A phenylalanine in a loop of the target, a SnoaL-like domain-containing protein from Pseudomonadota, lay where the heavy and light chains of an antibody Fv met its surface. All structures and shifts in binding described here were computed, and none was checked by experiment.

Target sequence: MHKIASYNQILESENMTLQLPDVVQAYFAVTNGGDAAQLASCFRSDATVSDERKTYEGTTAIEAWQQEARRAFIYQVQPLHALQGQGRLTVIAHLVGNFPGSPVQLSHVFTLEGGRIRSLEITPC

Starting Fv: VH: EVQLVQSGAEVKKPGSSVKVSCKASGYVFTNYDMHWVRQAPGQGLEWIGEIYPSDGETNYNQKFKDRATLTVDKSTSTAYMELSSLRSEDTAVYYCARDWVGYFGTRVFAIWGQGTLVTVSS VL: DIQMTQSPSSVSASVGDRVTITCKASQGIDNYLAWYQQKPGKSPKLLIYATNSLHSGVPSRFSDSGSGTDFTLTISSLQPEDFATYFCQQGFSSPLTFGGGTKVEIK

Co-folded model of the target and the binder:
């Protein structure tokens, strides 16, 4: 099943209260200073995370990625907008911290399978 | 413990090639770019290029693009740098170095190999 | 290519001295700057990254300041183990480039 909704439809629905699936809320909570070891419960065992040009495959690599990011920088991630399609969720989040290029807005595209994250792609807006 | 262990010193003649290996351990090899940096005797550091082990994608310093080849073997967690058409000015210590944090695009070398001396002489 | 100019090329100092090393980029690099320490025969060792982020295990006497093009590494009270060569490095754009180095020598 491929994405049907346009990006403009995402923006037009912004007036609704932002609602995120439980697992996506948990992901952002962990990312905002929660225990990175709890990150694995958000993801399928074969899940992937990609950020622009790097890809992290499986929960071990994904946990290492978050642990390294939190060791390197102090930052917060705030979801602003969301568009939900079947199995595909795009969340625009505002990131602020001591990392180079702060503040920034990043697109988070989730695919969910069985109530867990199957893939997450993080790109510039 | 995170380690990068490089192959031993080499003595080469002008016009030949050298291939330096860098064996990684203690981390998820495909998570991080591997960089190659050299240092001529008594000189500063010069970046040769980078390779992303997950897909083998490379980015070279233009100075070396025609002569340097970066590769990886994911099955052995080993990176390779090959430099061809060697000249005496290629005499240097060659380092592999892992970038540290990729989430925000920072290119910083927290982990370095011990260095491999390559001497190019007639 | 972004040129990184370090000064001074060397400094003679005594234990307990405050040492300041400068690094200037030929164009803006925001805060994509790192500092390394290198002792003879050893590989470089990361001290500070992304301006003011101290790498794990590095003593708090090391700090830096600056942004854009002008950066400073400070050792607030020089210790015997700090006699080494120091390099800056920009991570803003390829090719990644290093300063020429500053050798800190015992007086």
């Amino acid at each position: 099943m491929h994405k049907i909704a346009s990006y403009n439809q995402i923006l037009e629905s912004e007036n609704m209260t932002l609602q995120l699936p439980d697992v996506v809320q948990a992901y952002f909570a962990v990312t905002n200073g929660g225990d990175a070891a709890q990150l694995a419960s958000c993801f399928r065992s074969d899940a992937t995370v990609s950020d622009e040009r790097k890809t992290y495959e499986g929960t071990t690599a994904i946990e290492a990625w978050q642990q390294e990011a939190r060791r390197a920088f102090i930052y917060q991630v705030q979801p602003l907008h969301a568009l939900q399609g079947q199995g595909r969720l795009t969340v625009i989040a505002h990131l602020v911290g001591n990392f180079p290029g702060s503040p920034v807005q990043l697109s988070h595209v989730f695919t969910l399978e069985g109530g867990r994250i199957r893939s997450l792609e993080i790109t510039p807006c | 413990e995170v380690q990068l262990v490089q192959s031993g010193a080499e003595v080469k003649k002008p016009g030949s090639s050298v291939k330096v290996s860098c064996k990684a351990s203690g981390y998820v090899f495909t998570n991080y770019d591997m960089h190659w940096v050299r240092q001529a005797p008594g000189q500063g550091l010069e970046w040769i290029g980078e390779i992303y082990p997950s897909d083998g994608e490379t980015n070279y310093n233009q100075k070396f693009k025609d002569r340097a080849t970066l590769t990886v073997d994911k099955s052995t967690s080993t990176a390779y740098m090959e430099l061809s058409s060697l000249r005496s000015e290629d005499t240097a210590v060659y380092y592999c170095a892992r970038d540290w944090v990729g989430y925000f695009g920072t290119r910083v070398f927290a982990i370095w190999g011990q260095g491999t001396l390559v001497t190019v002489s007639s | 290519d972004i040129q990184m100019t370090q000064s001074p090329s060397s400094v003679s100092a005594s234990v307990g001295d405050r040492v300041t090393i400068t690094c200037k980029a030929s164009q803006g690099i925001d805060n994509y700057l790192a500092w390394y320490q290198q002792k003879p025969g050893k590989s470089p060792k990361l001290l500070i990254y992304a301006t003011n982020s101290l790498h794990s295990g590095v003593p708090s006497r090391f700090s830096d300041s600056g942004s854009g093009t002008d950066f400073t590494l400070t050792i607030s009270s020089l210790q015997p183990e700090d006699f080494a060569t120091y390099f800056c490095q920009q991570g803003f754009s390829s090719p990644l480039t290093f300063g020429g180095g500053t050798k800190v020598e015992i007086k």

Antibody residues carry the prefix H: or L: and are numbered sequentially along each chain; target residues have no prefix. Each variant was made from the working design, the best so far, and was discarded unless it outranked that design.

## Variant 1: Two hydroxyls

H:Tyr52Phe and H:Tyr103Phe each removed a hydroxyl. In CDR-H2, H:Tyr52 had rested on Lys54 and hydrogen-bonded to the Thr55 backbone; in CDR-H3, H:Tyr103 had nestled among Trp65, Tyr75, Leu95 and Ile122. Predicted binding was much weaker, and no reliable complex emerged. Losing the backbone bond may have contributed, but neither change was isolated.

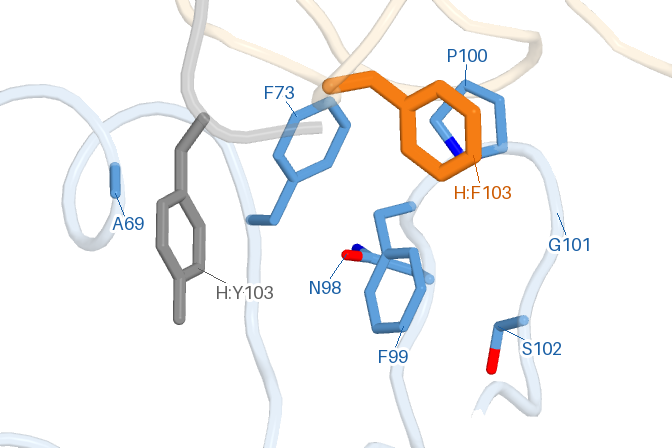
H:Tyr103Phe is overlaid on the earlier pose, old side chain gray and new orange, with target residues including Ala69, Phe73 and Phe99 in blue. Dashes in these pictures mark polar contacts in a single prediction; the text follows the consensus of the predictions, so the two can differ.

## Variant 2: Charge in CDR-H3

H:Asp99Ala removed a salt bridge partner of Lys54, and H:Gly102Asp replaced a glycine that had grazed Asp51 and Tyr56. The pair was far inferior by the score and could not be placed confidently. Beyond sacrificing the bridge, it probably set one carboxylate against another at Asp51.

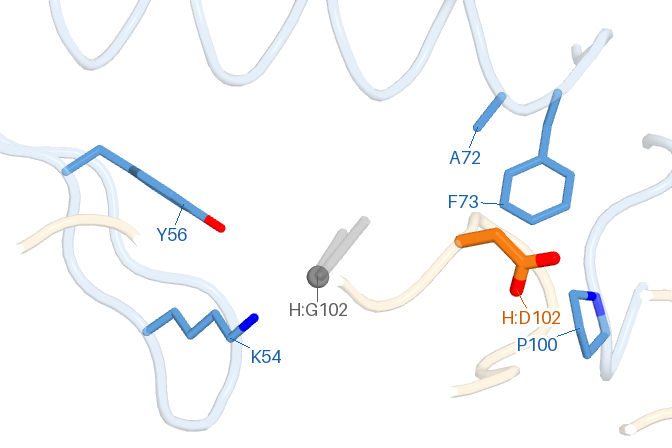
H:Gly102Asp is overlaid on the earlier pose with Lys54 and Tyr56.

## Variant 3: An amide in CDR-L1

L:Asp30Asn neutralized a residue that had brushed Gly101. Predicted binding improved, and this became the working design. The asparagine only skimmed Pro100 and Gly101, so contacts hardly explained the gain; a neutral amide may have shed water more easily beside this loop.

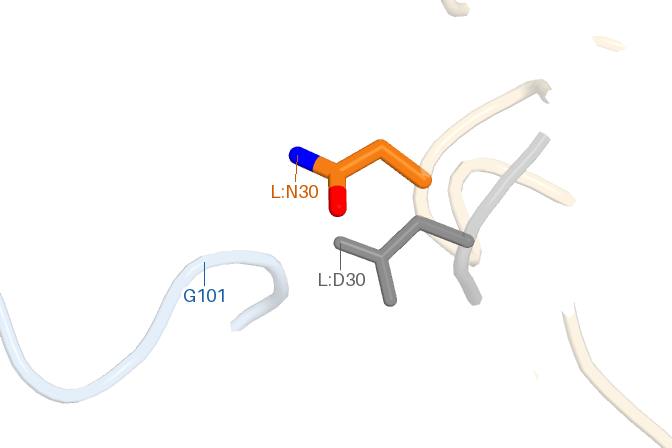
L:Asp30Asn is shown beside Gly101.

## Variant 4: An arginine and an alanine

H:Arg98Tyr replaced the CDR-H3 arginine paired with Glu68, while L:Ala50Asp altered a CDR-L2 residue lying against Phe73 and Pro100. Predicted binding was sharply reduced, leaving no trustworthy pose. A broken salt bridge and a charge against nonpolar rings were both plausible causes.

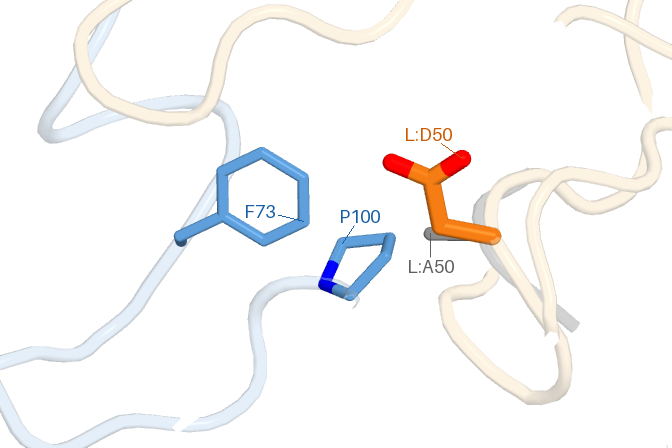
L:Ala50Asp is overlaid on the earlier pose with Phe73 and Pro100.

## Variant 5: Glycine in CDR-H1

H:Asn31Gly removed an asparagine that had touched Tyr56 and Ala61 and hydrogen-bonded to the Ala61 backbone. This alone made predicted binding far weaker and the pose uncertain. The asparagine probably anchored the loop, which glycine may also have loosened.

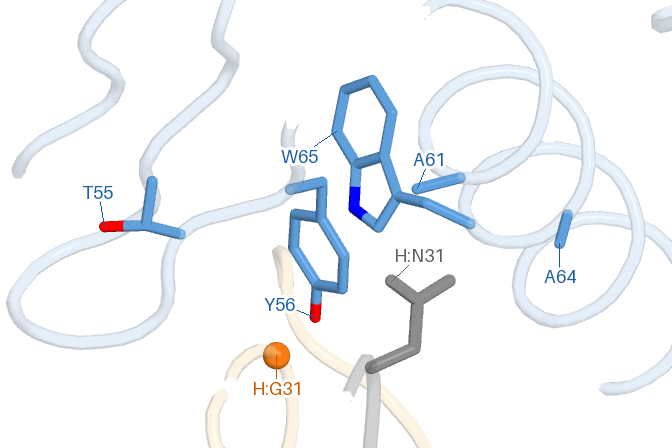
H:Asn31Gly appears with Tyr56, Ala61 and Trp65.

## Variant 6: Larger light-chain residues

L:Asn30Tyr enlarged a residue at the fringe of Pro100 and Gly101, and L:Ala50Met one seated on Phe73 and Pro100. By the score, the variant was greatly inferior. With no dependable pose, crowding against the Pro100 loop remained only a guess.

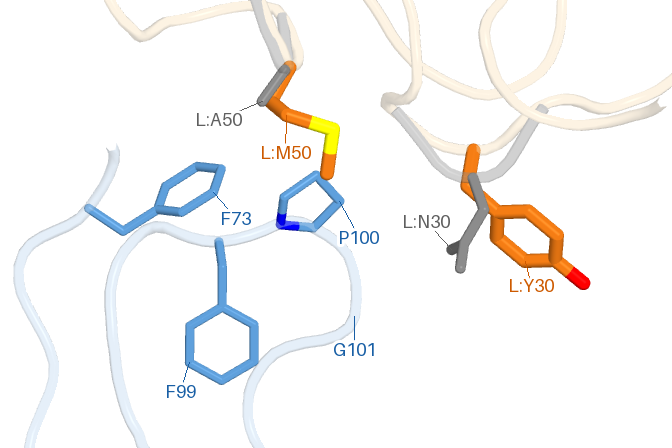
L:Ala50Met and L:Asn30Tyr are overlaid on the earlier pose with Phe73, Pro100 and Gly101.

## Variant 7: Polar rings in CDR-H3

H:Arg98His changed the partner of Glu68, and H:Phe104Tyr added a hydroxyl to a ring enclosed by Phe73, Tyr75, Leu95 and Phe99. Predicted binding fell steeply, and no convincing complex formed. A short, mostly neutral histidine would struggle to keep the salt bridge, and the hydroxyl may have suited the oily pocket poorly.

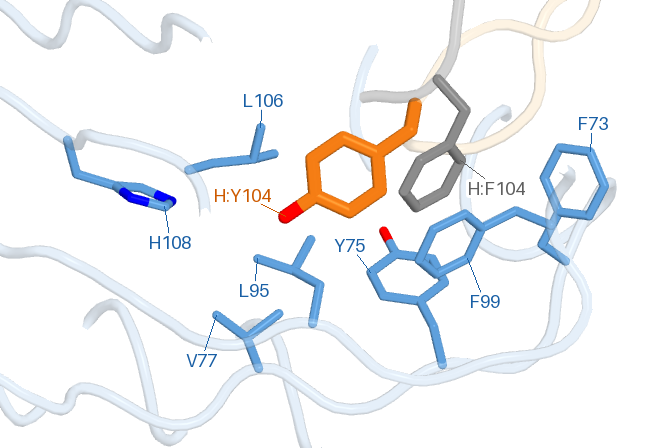
H:Phe104Tyr is overlaid on the earlier pose with Phe73, Tyr75, Leu95 and Phe99.

## Variant 8: CDR-H2 and CDR-H3

H:Ser54Leu and H:Val101Arg accompanied H:Phe104Tyr. The serine had grazed Thr55, the valine had leaned on Tyr56, and the phenylalanine had filled its aromatic pocket. Predicted binding was weaker.

H:Leu54 packed against Thr55, and H:Arg101 lay on Trp65 and formed salt bridges with Asp51 and Glu52. However, H:Tyr104 traded its pocket contacts for a backbone hydrogen bond to Glu52, H:Asp99 lost Lys54, and H:Tyr103 lost Trp65 and Ile122. The new pairings apparently did not repay those losses.

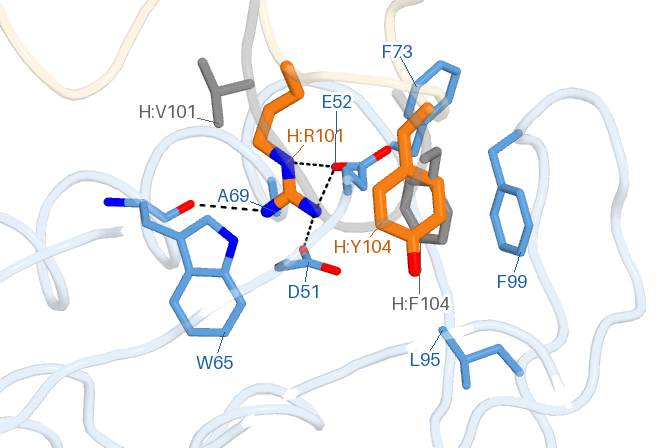
H:Val101Arg and H:Phe104Tyr appear with Asp51, Glu52, Trp65 and Phe73.

## Variant 9: Branched side chains

H:Gly102Ile filled out a position lightly touching Asp51, Tyr56, Trp65 and Ala69. L:Tyr49Leu replaced a framework tyrosine that had covered Ala72 and Phe73 and hydrogen-bonded to the Ala72 backbone. Together they reduced predicted binding.

The isoleucine met Asp51, Lys54 and Tyr56, and the leucine met Phe73 and Pro100. Although other contacts formed, L:Ala50 lost its packing and H:Asn31 no longer packed against Ala61. Those shifts and the missing tyrosine bond probably outweighed the gains.

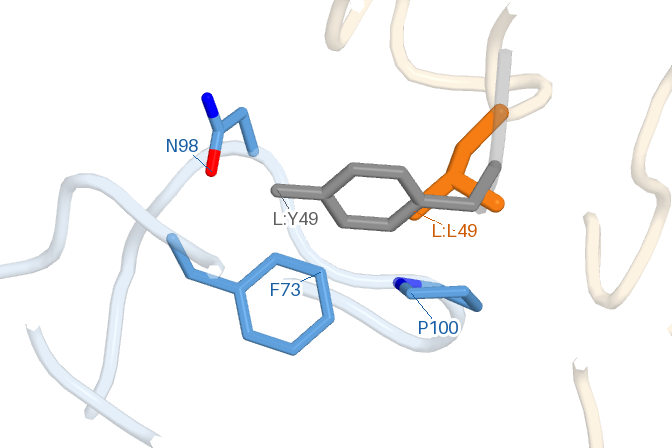
L:Tyr49Leu appears with Phe73, Asn98 and Pro100, the old binder overlaid on the new pose.

## Variant 10: CDR-H3 and CDR-L2

H:Trp100Leu shrank a residue resting on Ala72, and L:Ser53Asn lengthened one that had scarcely reached Phe73 and Asn98. Predicted binding was stronger, and both changes were kept.

Leucine still touched Ala72, while asparagine pressed on Phe73 and hydrogen-bonded to the backbone and side chain of Asn98. H:Val101 and H:Tyr103 gained Ala69, the latter releasing Leu95 and Ile122. The amide's reach offered a likely explanation, though either change could have contributed.

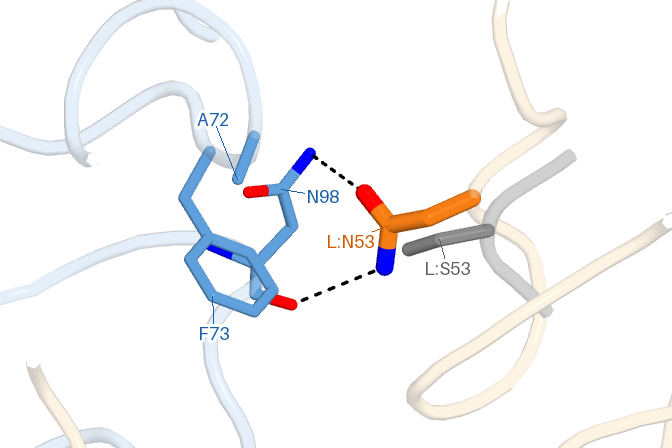
L:Ser53Asn is shown with Ala72, Phe73 and Asn98.

## Variant 11: Smaller side chains

H:Tyr32Asn replaced a CDR-H1 ring lying on Glu68. H:Val108Ala and L:Thr51Ala trimmed CDR-H3 and CDR-L2 residues without lasting target contact. The variant was superior by the score and became the working design.

H:Asn32 hydrogen-bonded to Glu68, and the salt bridge from H:Arg98 to that glutamate re-formed. Polar partners probably suited the carboxylate better than a ring, although the alanines, still away from the target, may have acted indirectly.

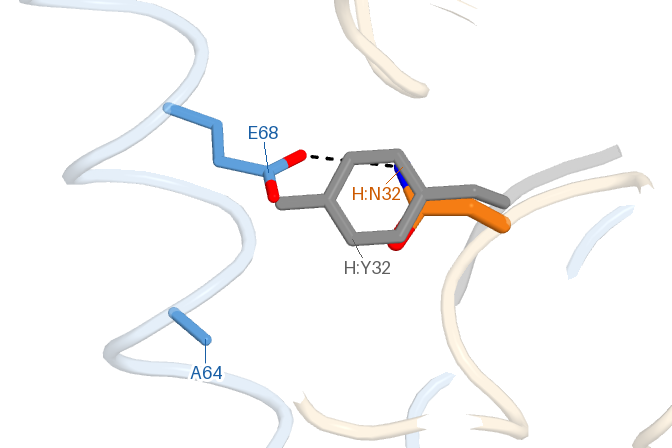
H:Tyr32Asn is shown with Ala64 and Glu68.

## Variant 12: Across the heavy-chain loops

H:Asn32Tyr put the ring back in place of the amide bonded to Glu68, H:Tyr52Phe removed the hydroxyl bonded to Thr55, and H:Ala108Ile enlarged a noncontacting residue. Predicted binding was greatly reduced.

The rings packed against Glu68 and Lys54, respectively, but without those hydrogen bonds, and H:Arg98 lost its bridge. H:Ile108 made no steady contact. The polar losses seemed to dominate, even though H:Ser54 picked up the Thr55 backbone.

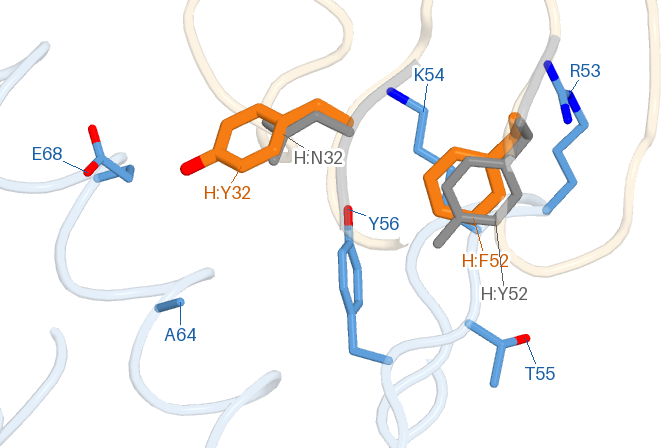
H:Tyr52Phe and H:Asn32Tyr appear with Lys54, Thr55 and Glu68.

## Variant 13: Facing the helix

H:Asn31Asp charged the residue that had met Tyr56 and Ala61, and H:Val101Tyr enlarged a valine now set against Glu68, Ala69 and Ala72. Much weaker predicted binding followed, without a credible pose. Aspartate lacks the amide's hydrogen-bond donor, and tyrosine may have been too bulky beside the helix.

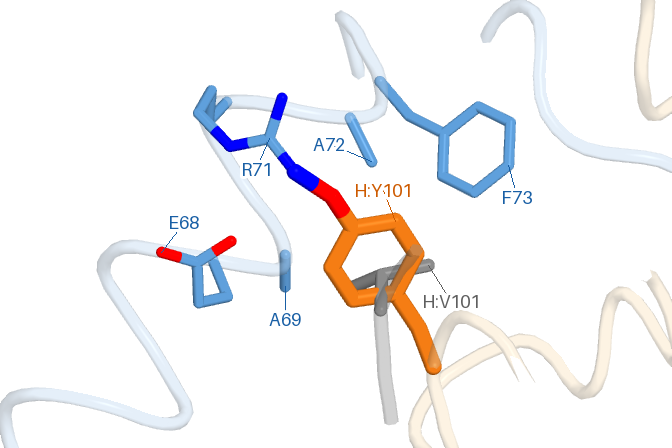
H:Val101Tyr is shown with Glu68, Ala69 and Ala72.

## Variant 14: The CDR-H3 aromatics

H:Tyr103Leu removed a ring touching Asp51, Trp65, Ala69 and Ile122, and H:Phe104Val removed its pocket-bound neighbor. L:Asn30Gly stripped a side chain near Pro100 and Gly101. The score rated this far inferior.

Leucine shifted to Tyr75 and Leu95, valine reached only Phe99 and Pro100, and glycine made no lasting contact. The smaller residues probably underfilled the hydrophobic surface.

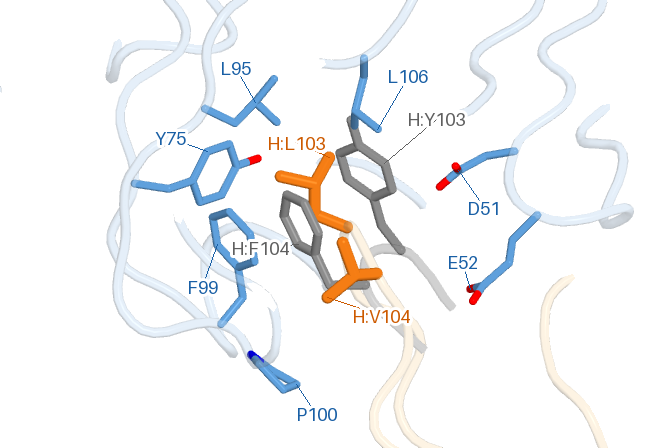
H:Tyr103Leu and H:Phe104Val appear with Tyr75, Leu95, Phe99 and Pro100.

## Variant 15: Heavy-chain polar groups

H:Asn31Gly removed the amide bonded to Ala61, H:Ser54Asn altered a light contact with Thr55, and H:Tyr103Phe took the hydroxyl from the ring on Trp65. Predicted binding was far weaker.

H:Phe103 kept the tyrosine's contacts and added Leu95, H:Asn54 brushed Thr55 and Glu57, and H:Gly31 merely grazed Tyr56. Given variant 5, the glycine could have accounted for the decline by itself.

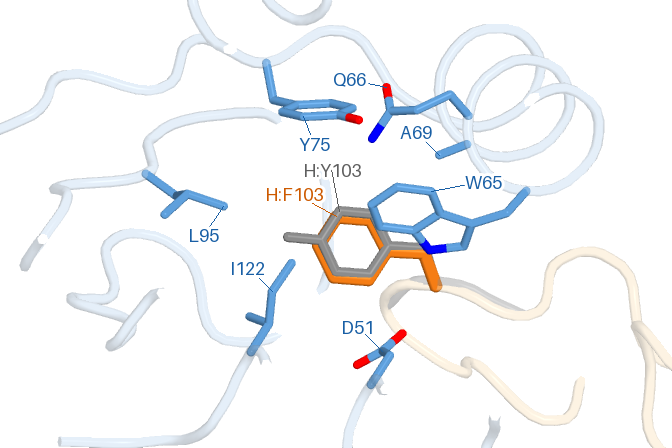
H:Tyr103Phe is shown with Asp51, Trp65, Leu95 and Ile122.

## Variant 16: A framework tryptophan

L:Tyr49Trp enlarged the ring that had covered Ala72 and Phe73 and bonded to the Ala72 backbone. It sharply reduced predicted binding.

Tryptophan retained the packing but lost the hydrogen bond, and L:Ala50 lost Phe73. Gains elsewhere, including a salt bridge from H:Glu50 to Arg53, did not compensate. As with leucine in variant 9, nonpolar contact seemed a poor substitute for tyrosine's fit and hydroxyl.

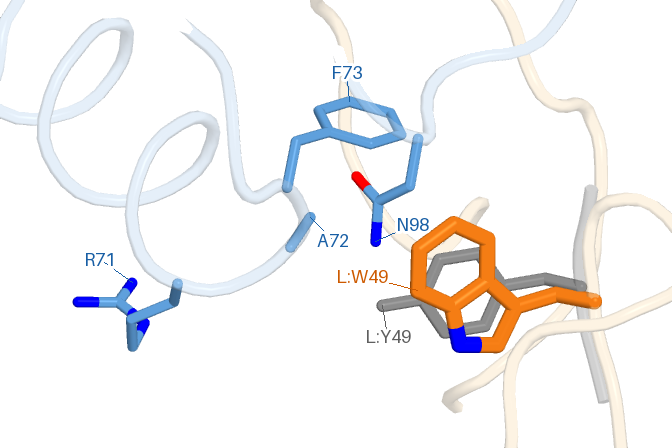
L:Tyr49Trp is shown with Arg71, Ala72 and Phe73.

## What the predictions favored

Variant 11 was the best overall, with predicted binding far stronger than that of the starting Fv. It carried H:Tyr32Asn, H:Trp100Leu, H:Val108Ala, L:Asp30Asn, L:Thr51Ala and L:Ser53Asn.

Final Fv: VH: EVQLVQSGAEVKKPGSSVKVSCKASGYVFTNNDMHWVRQAPGQGLEWIGEIYPSDGETNYNQKFKDRATLTVDKSTSTAYMELSSLRSEDTAVYYCARDLVGYFGTRAFAIWGQGTLVTVSS VL: DIQMTQSPSSVSASVGDRVTITCKASQGINNYLAWYQQKPGKSPKLLIYAANNLHSGVPSRFSDSGSGTDFTLTISSLQPEDFATYFCQQGFSSPLTFGGGTKVEIK

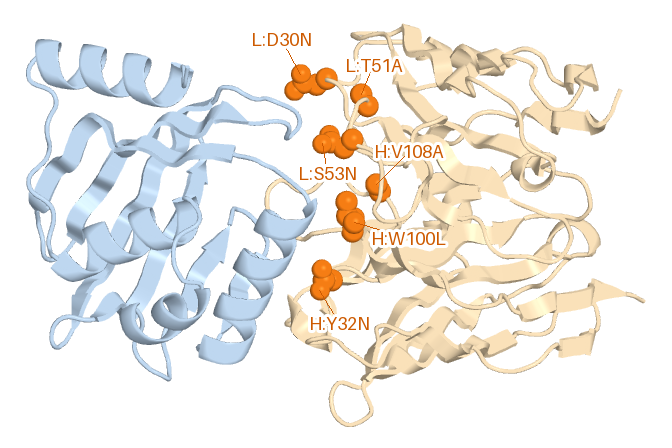
The whole final complex shows the target in pale blue, the binder in pale orange and the changed side chains as orange spheres.

The predictions favored an aromatic center, with H:Tyr103 against Trp65 and H:Phe104 among Phe73, Tyr75, Leu95 and Phe99, flanked by the compact nonpolar H:Val101 and L:Ala50. Around it they favored neutral hydrogen-bonding side chains that reached the target's backbone: H:Asn31 at Ala61, H:Tyr52 at Thr55, L:Tyr49 at Ala72 and L:Asn53 at Asn98. Target charges had matching partners, H:Asp33 for Arg53 and Lys54, and H:Arg98 with H:Asn32 for Glu68, while neutral L:Asn30 was preferred to aspartate near Gly101.

The clearest changes to avoid, each tested alone, were H:Asn31Gly and L:Tyr49Trp. Combined changes also argued, less directly, against shrinking the central rings, adding a hydroxyl to H:Phe104, removing one from H:Tyr52, breaking salt bridges, or placing bulk or charge at H:Val101, H:Gly102 and L:Ala50.